The target is the bacterial Stage V sporulation protein G: MDVTDAKVYPVKDSKNKIRAYAHIVLNEALRLSGLKVIEGENGLFVGYPSEKGQDGKYHSLFNPITRESRNIIQDVVLENYERAIAAVL

The starting antibody Fv, numbered sequentially along each chain: VH: EVQLVQSGAEVKKPGESLKISCKGSGYTFIKYSIGWVRQMPGKGLEWMGVILIEDSEIRYSPSFQGQVTISADKSISTAYLQWSSLKASDTAMYYCARNKGGSTVTRSSYSDIVWGKGTTVTVSS VL: QSVLTQPPSASGTPGQRVTISCSGSSSNFGSVNIYWYQQLPGTAPKLFIYRNNKRPSGVPDRFSGSKSGTSASLAISGLRSEDEADYYCAALNHRTYRNVFGTGTKVTVL

Modelled complex:
């Protein structure tokens, strides 16, 4: 699984913990939209789109199901986020 | 090979203007940012600011806002740091550094930060 | 504006473990990413740790980073004479998009 493109859209003056929105392209073939860069207690992480189900709980519309794929997506998205905001030199 | 080539050492008097340069080569210049860092003799590193080349967006440290001008010329892959009126306290080493920029990333493991070798600026009467 | 405070110096003998702290005064220190730079005498800084605990290619695994609460640490295990340098932490303010360097730590190998 290769993330062959990523685009991150920073949110200026955010009133919540969402720092950016993002999309990725897998294997030059599948675009996944609605990813978020979220400020957590232990640093930034990638959130996935979800909706409230009939059980009253939120369920991801899509998400990585392996630790490896989650790390690959998170690394690419967070590196693009840092670039978009001209992070550390 | 990726390189940042900084302009040569400068010896100036207080009140003079100065523009030092940082030329990028071996990579697509507009896809990266260029940041500037000051190091006064015997002191630590101070972040001065950054330019996002493609967007021409400039951000300054509060300590340097209004004290220097950061700019770039895309046509010659060069970023600049400029003073309109130098002070003796501007005596320092000035580094440029690039970091990732642009809209796309393939599968990469981490930062592509590259530093120039620095430009020594001496301002004395 | 956040200030990143480091001890001015640290020392050890070859083979020892040396740690360098980096502490912030901001209430949101836990949410920022910490970077570590090595500066050998007379040279430009070099990135040794990014995003708290990750090493770029070519950085020895005896260098490690960690972060908790209000502080971050760089650890050098198996200290060598070539590790004698100045070390700086750095962070990005995610609200202002501005960077800051720590005060710097001179590591001496005895």
């Amino acid at each position: 699984m290769d993330v062959t493109d990523a685009k991150v859209y920073p949110v200026k003056d955010s009133k919540n913990k969402i720092r950016a929105y993002a999309h990725i392209v897998l294997n030059e073939a599948l675009r996944l939209s609605g990813l978020k860069v979220i400020e957590g207690e232990n640093g930034l992480f990638v959130g996935y789109p979800s909706e409230k189900g009939q059980d009253g709980k939120y369920h991801s519309l899509f998400n990585p199901i392996t630790r490896e794929s989650r790390n690959i997506i998170q690394d690419v998205v967070l590196e693009n986020y840092e670039r978009a905001i001209a992070a550390v030199l | 090979e990726v390189q940042l080539v900084q302009s040569g050492a400068e010896v100036k008097k207080p009140g003079e203007s100065l523009k030092i340069s940082c030329k990028g080569s071996g990579y697509t210049f507009i896809k990266y940012s260029i940041g500037w860092v000051r190091q006064m003799p015997g002191k630590g590193l101070e972040w001065m600011g950054v330019i996002l080349i493609e967007d021409s967006e400039i951000r300054y440290s509060p300590s340097f806002q209004g004290q220097v001008t950061i700019s770039a010329d895309k046509s010659i892959s060069t970023a600049y740091l400029q003073w309109s009126s130098l002070k003796a306290s501007d005596t320092a080493m000035y580094y440029c550094a690039r970091n990732k920029g642009g809209s796309t990333v393939t599968r990469s493991s981490y930062s592509d930060i590259v530093w120039g070798k620095g430009t020594t600026v001496t301002v004395s009467s | 504006q956040s200030v990143l405070t480091q001890p001015p110096s640290a020392s050890g003998t070859p083979g020892q473990r040396v740690t360098i702290s980096c502490s912030g005064s901001s209430s949101n220190f836990g949410s920022v990413n910490i970077y570590w730079y090595q500066q050998l005498p007379g040279t430009a800084p070099k990135l040794f740790i990014y995003r708290n605990n990750k090493r770029p290619s070519g950085v020895p695994d005896r260098f490690s980073g960690s972060k908790s609460g209000t502080s971050a640490s760089l650890a050098i295990s198996g200290l060598r004479s070539e590790d004698e340098a100045d070390y700086y932490c750095a962070a990005l303010n995610h609200r202002t998009y501005r960077n800051v360097f720590g005060t710097g730590t001179k590591v001496t190998v005895l």

All structures and effects described here come from prediction rather than measurement, and real binding may differ.

The first mutant combines VL A90→I and N99→S in CDR-L3. A90 has no stable contact with the target, while N99 hydrogen-bonds to the backbone of target A86 and V88 and rests against A87. The pair is predicted to be neutral, so the starting design remains the template. I90 also makes no lasting contact, and S99 bonds to the A87 backbone, which may be an adequate substitute.

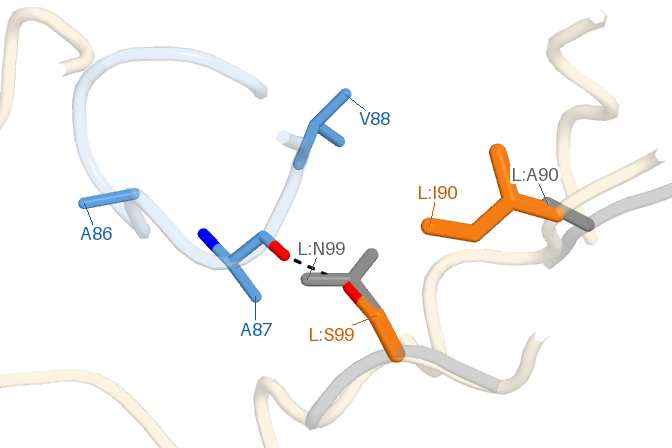
VL N99→S and A90→I near target A86, A87 and V88, with old side chains gray, new ones orange and target residues blue. These views use one predicted model apiece and draw its polar contacts as dashes; the text counts only contacts that most of the models share.

In CDR-H3, VH G101→H and S111→Y replace a glycine that grazes target R83 and a serine with no steady contact. Predicted affinity increases greatly, and this mutant becomes the template. H101 hydrogen-bonds to the R83 backbone, while Y111 lies against target E79 and V88 and bonds to E82. Neighbouring VH Y110 also gains contacts with E82 and V88. The larger side chains probably fill unused space along the target's last helix, though their contributions cannot be separated.

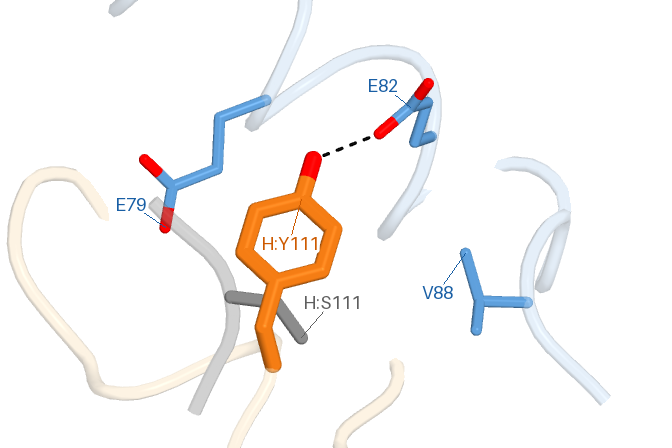
VH S111→Y with target E79, E82 and V88.

VL S31→D alters a CDR-L1 serine that sits against target E39. The mutant is predicted to bind worse. D31 forms a salt bridge with target K17, but its negative charge is also close to E39, and VL G30 loses its backbone bond to target N42. Repulsion and a disturbed loop plausibly outweigh the new ion pair.

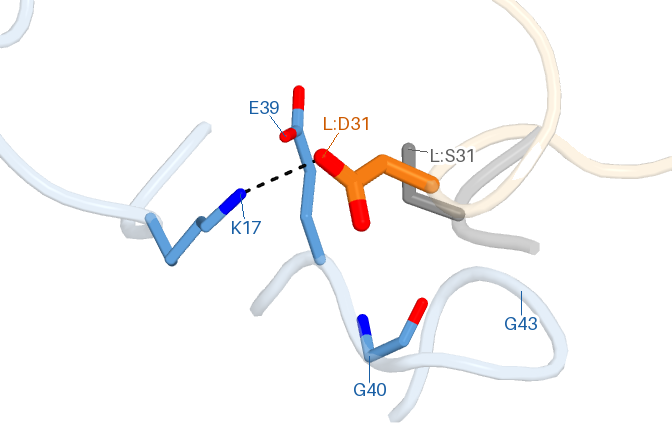
VL S31→D with target K17, E39, G40 and G43.

VH Y110→F is paired with VL N52→Y in CDR-L2. Y110 lies across target E79, E82, R83 and V88 and hydrogen-bonds to the backbone of E82, A87 and V88, whereas N52 only brushes target N42. This mutant scores below the template. F110 merely grazes R83, and Y52 hardly reaches target G43. The missing hydroxyl may have anchored the ring, but the VL replacement could share the blame.

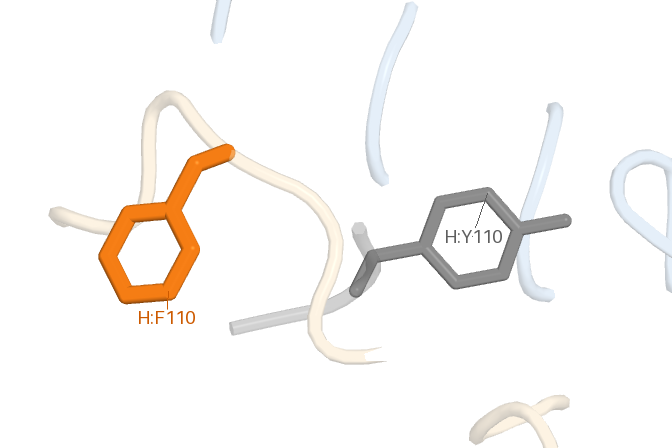
VH Y110→F, with the old binder laid onto the new pose and no target residue near enough to draw.

The next mutant carries VH V105→Y, VL S31→G and VL H94→Y. In CDR-H3, V105 bonds through its backbone to target N80 and R83. S31 touches target E39, and H94, in CDR-L3, contacts target R19 and L44. The combination is predicted to be beneficial and becomes the template. Y105 lies along the target's first strand at T4, D5 and A6 and bonds to the V3 backbone. G31 makes a backbone-to-backbone bond with target G40, and Y94 covers R19, L44, Y81 and I85. Broader aromatic packing and a closer approach by CDR-L1 may both contribute.

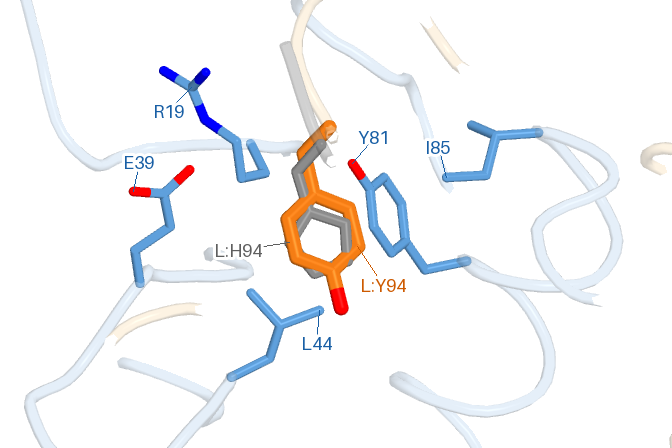
VL H94→Y with target R19, E39, L44, Y81 and I85.

VH Y110→N, VH I113→F and VL N99→L all lie near the target's C-terminal end. Y110 spans target E79, E82, R83 and V88, I113 in CDR-H3 touches L89, and N99 bonds to the A87 backbone. Predicted affinity decreases sharply. F113 meets V88 and L99 meets L89, but N110 only skims E79. Losing the tyrosine's network is a likely cause, although it is again not tested alone.

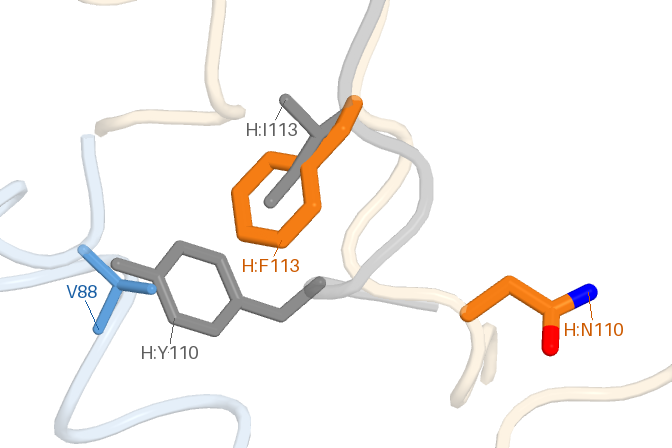
VH Y110→N and I113→F with target V88, the old binder laid onto the new pose.

VL R95→S removes a CDR-L3 arginine that bonds to the backbone of target S14 and N16, pairs with E39 and sits against the similarly charged R19. The replacement is predicted to be neutral, and the template stays. S95 makes only glancing contact with target K12 and R19. Relief from repulsion may offset the lost bonds.

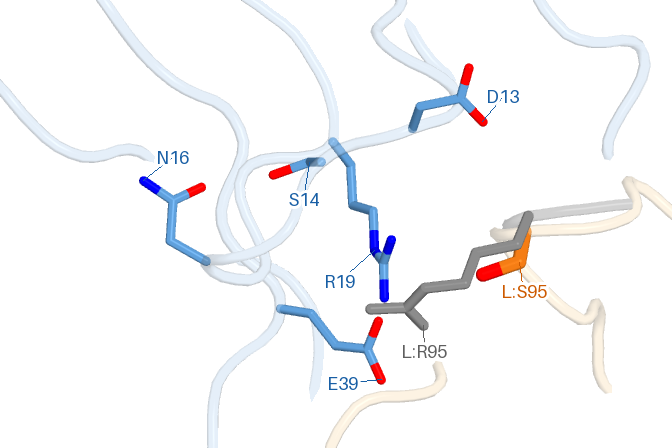
VL R95→S with target D13, S14, N16, R19 and E39.

VL L92→I reshapes a CDR-L3 side chain that rests on target I85 and A87. This mutant is expected to be a stronger binder and takes over as the template. I92 touches the same residues, so its own contacts do not explain the gain. Its branching may settle the surroundings, since VH I113 now reaches target V88, VL Y35 packs against E82 and VL Y94 against E39.

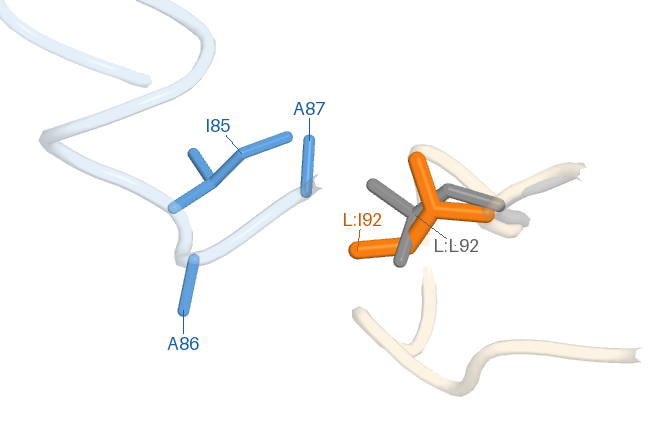
VL L92→I with target I85, A86 and A87.

VL R95→S is tried on this template, where the arginine still bonds to target S14 and N16 and lies near R19, but no longer pairs with E39. Predicted affinity is essentially unchanged, and R95 is retained. S95 hydrogen-bonds to R19, perhaps compensating for the lost contacts.

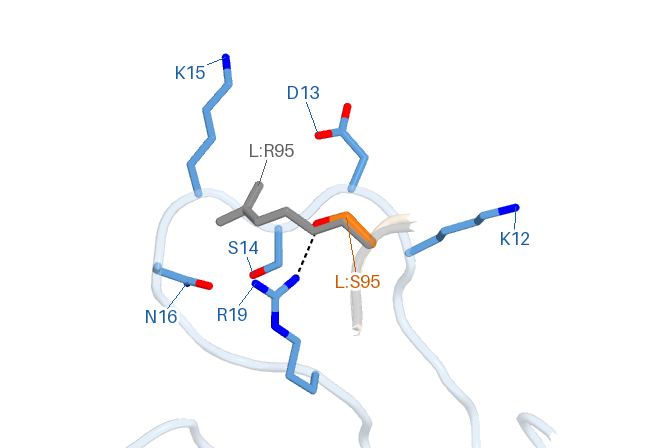
VL R95→S with target K12, S14, N16 and R19.

Further along CDR-L3, VL Y97→V replaces a ring lying against target K12 and I85. The mutant is expected to be a weaker binder. V97 keeps I85 but loses K12, suggesting that this position needs the reach to span both.

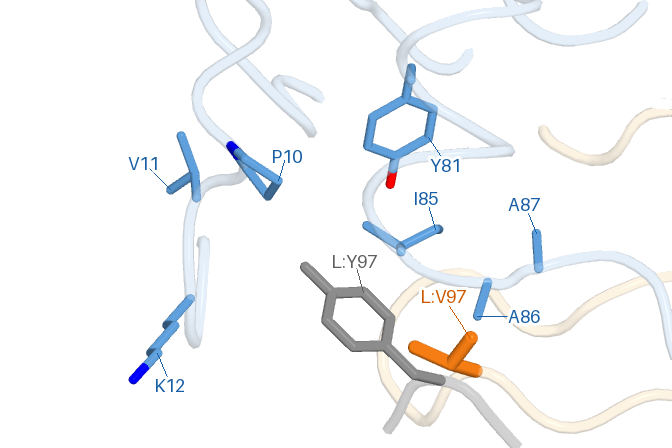
VL Y97→V with target K12, Y81 and I85.

VL G31→D changes the glycine whose backbone bonds to target G40. The replacement is predicted to be strongly deleterious. That bond disappears, and the aspartate again pairs with target K17 while crowding E39. With the same pattern on both templates, a negative charge here seems to cost more than its salt bridge returns.

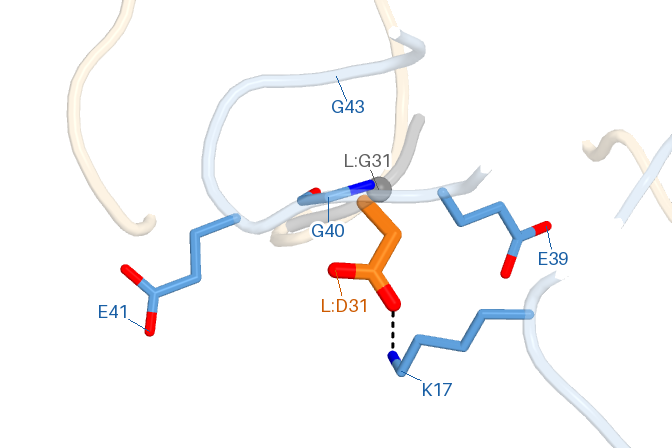
VL G31→D with target K17, E39, G40 and G43.

In CDR-L2, VL R51→Q replaces an arginine that forms salt bridges with target D75 and E82 and leans on L78. The mutant scores far below the template. Q51 retains only a hydrogen bond to E82. A neutral amide apparently cannot stand in for a positive charge on this acidic face of the helix.

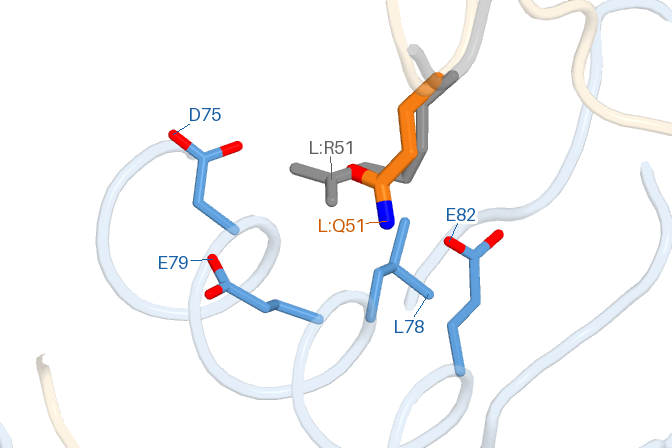
VL R51→Q with target D75, L78, E79 and E82.

VL R51→N puts a shorter amide at the same site between target D75, L78 and E82. It is predicted to bind much worse. N51 scarcely reaches E82. Both amides give up the salt bridges and the L78 packing, so arginine's charge and length probably both matter.

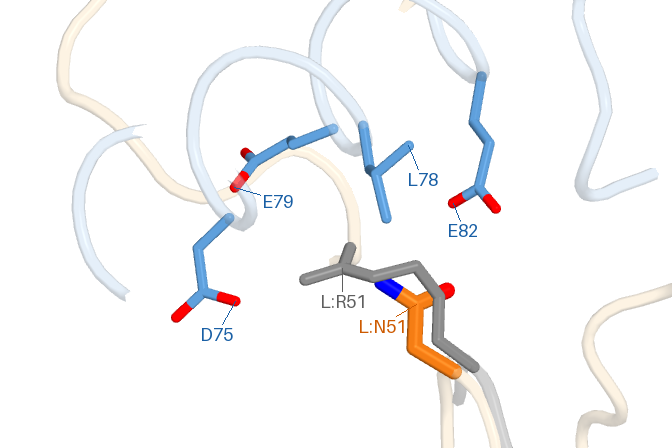
VL R51→N with target D75, L78, E79 and E82.

VH Y105→V, VH Y111→S and VL Y94→H restore starting residues. Y105 covers target T4 to A6, Y111 engages E79 and E82, and Y94 touches R19, E39, L44, Y81 and I85. Predicted affinity decreases. V105 moves from the strand to the helix, S111 has no stable contact, and H94 bonds to Y81 but loses E39 and I85. This supports the tyrosines as a group, without showing which matters most.

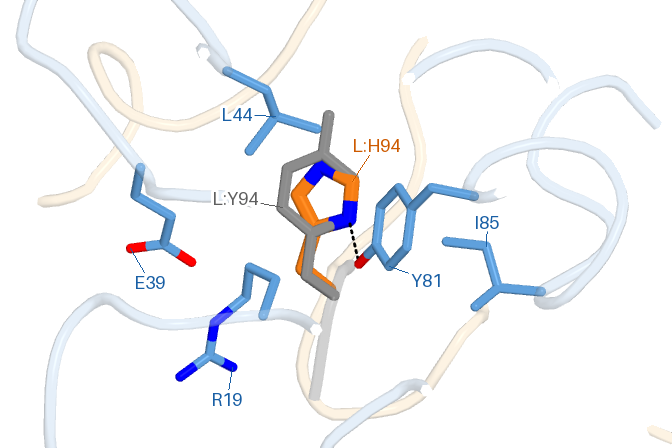
VL Y94→H with target R19, E39, L44, Y81 and I85.

Within CDR-H3, VH S103→T, T106→P and Y111→F are made together. S103 hydrogen-bonds to target K7, T106 rests on R83, and Y111 touches E79 and bonds to E82. The mutant scores below the template. T103 only brushes K7 and nearby residues, P106 has no steady contact, and F111 lies against target V88 instead. VH Y110 also loses backbone bonds to the target. Missing polar contacts or a reshaped loop could be responsible.

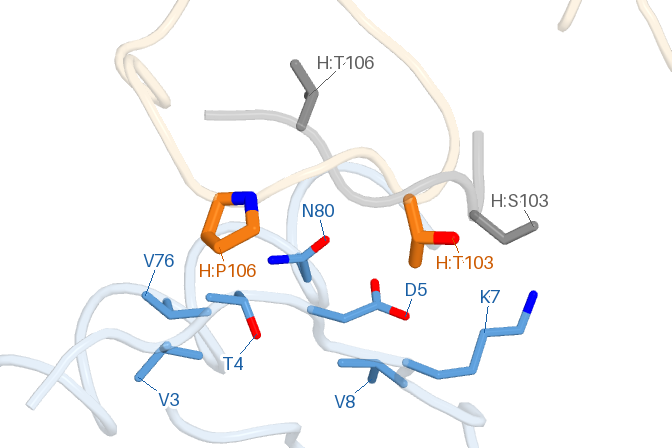
VH S103→T and T106→P with target residues including D5, K7, V76 and N80.

VH G102→P replaces a CDR-H3 glycine in light contact with target R83 and A84. The mutant is expected to be a much weaker binder. P102 packs against both, yet VH H101, S103 and R107 lose their bonds to target A84, K7 and V3, respectively. Proline probably restricts a backbone shape that positions these neighbours.

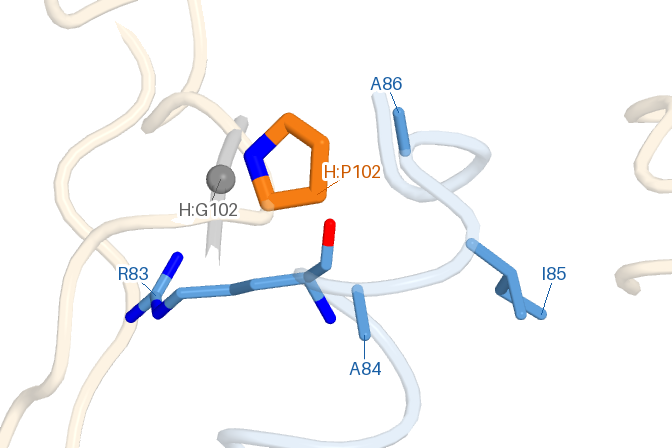
VH G102→P with target R83, A84, I85 and A86.

VH Y105→I, VH Y111→L and VL N99→V introduce aliphatic side chains. Y105 bonds to target V3 and covers T4 to A6, Y111 engages E79 and E82, and N99 now only grazes A86, A87 and L89. The set is predicted to be highly deleterious. I105 still lies on the strand and adds target V76, but lacks the V3 bond, while L111 and V99 make only faint contact. Hydrophobic bulk seems a poor substitute for the tyrosines' hydrogen bonding, though no replacement is isolated.

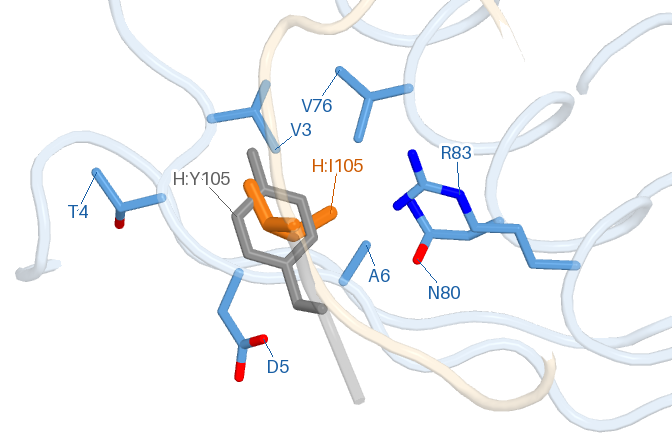
VH Y105→I with target V3, T4, D5, A6 and V76.

VH G35→A, in CDR-H1, accompanies VL Y94→R. G35 just reaches target L89, and Y94 spreads over R19, E39, L44, Y81 and I85. The mutant is predicted to bind far worse. A35 packs against L89, and R94 forms a salt bridge with E39 but gives up the rest of the patch. That lost packing is a plausible cause, although the added methyl at VH 35 may also play a part.

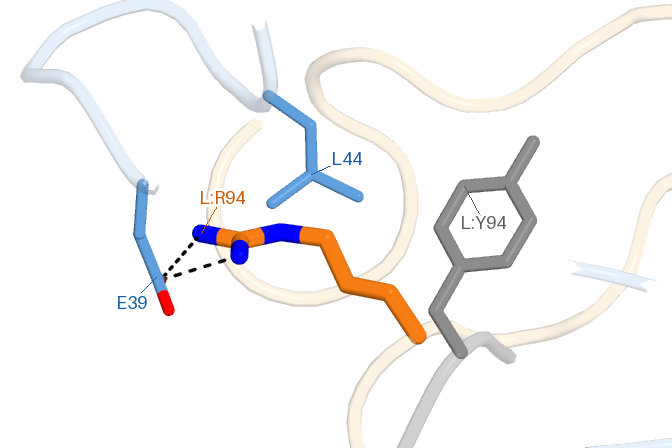
VL Y94→R with target E39 and L44, the old binder laid onto the new pose.

The best design is the template carrying VH G101→H, V105→Y and S111→Y with VL S31→G, L92→I and H94→Y. It has a confidently modelled interface and is predicted to bind far better than the starting design: VH: EVQLVQSGAEVKKPGESLKISCKGSGYTFIKYSIGWVRQMPGKGLEWMGVILIEDSEIRYSPSFQGQVTISADKSISTAYLQWSSLKASDTAMYYCARNKHGSTYTRSSYYDIVWGKGTTVTVSS VL: QSVLTQPPSASGTPGQRVTISCSGSSSNFGGVNIYWYQQLPGTAPKLFIYRNNKRPSGVPDRFSGSKSGTSASLAISGLRSEDEADYYCAAINYRTYRNVFGTGTKVTVL

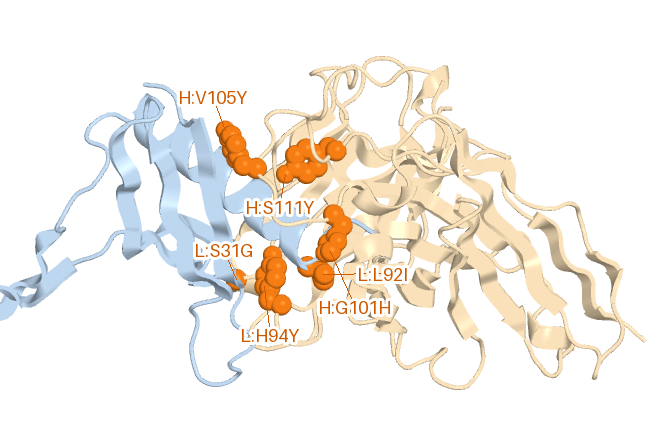
The final complex, with the target pale blue, the binder pale orange and side chains that differ from the start as orange spheres.

Against this target, the predictions favor a binder that covers the last helix and the tail ending at L89. The acidic face around target D75 and E82 calls for a long, positive side chain, arginine at VL 51. Beside it, tyrosines at VH 110 and 111 combine packing with hydrogen bonds, and tyrosine at VH 105 extends the interface onto target V3 to A6, although the evidence for these comes from combined replacements. Around target I85, the predictions favor isoleucine at VL 92 and tyrosines at VL 94 and 97. Glycine suits VH 102 and VL 31, while VL 95 accepts arginine or serine.

The changes to avoid are aspartate at VL 31 beside target E39, neutral amides at VL 51, proline at VH 102, and replacements that strip the interface tyrosines of their reach or hydroxyl. A new salt bridge or packing contact does not raise predicted affinity here when it comes at the expense of the surrounding contacts.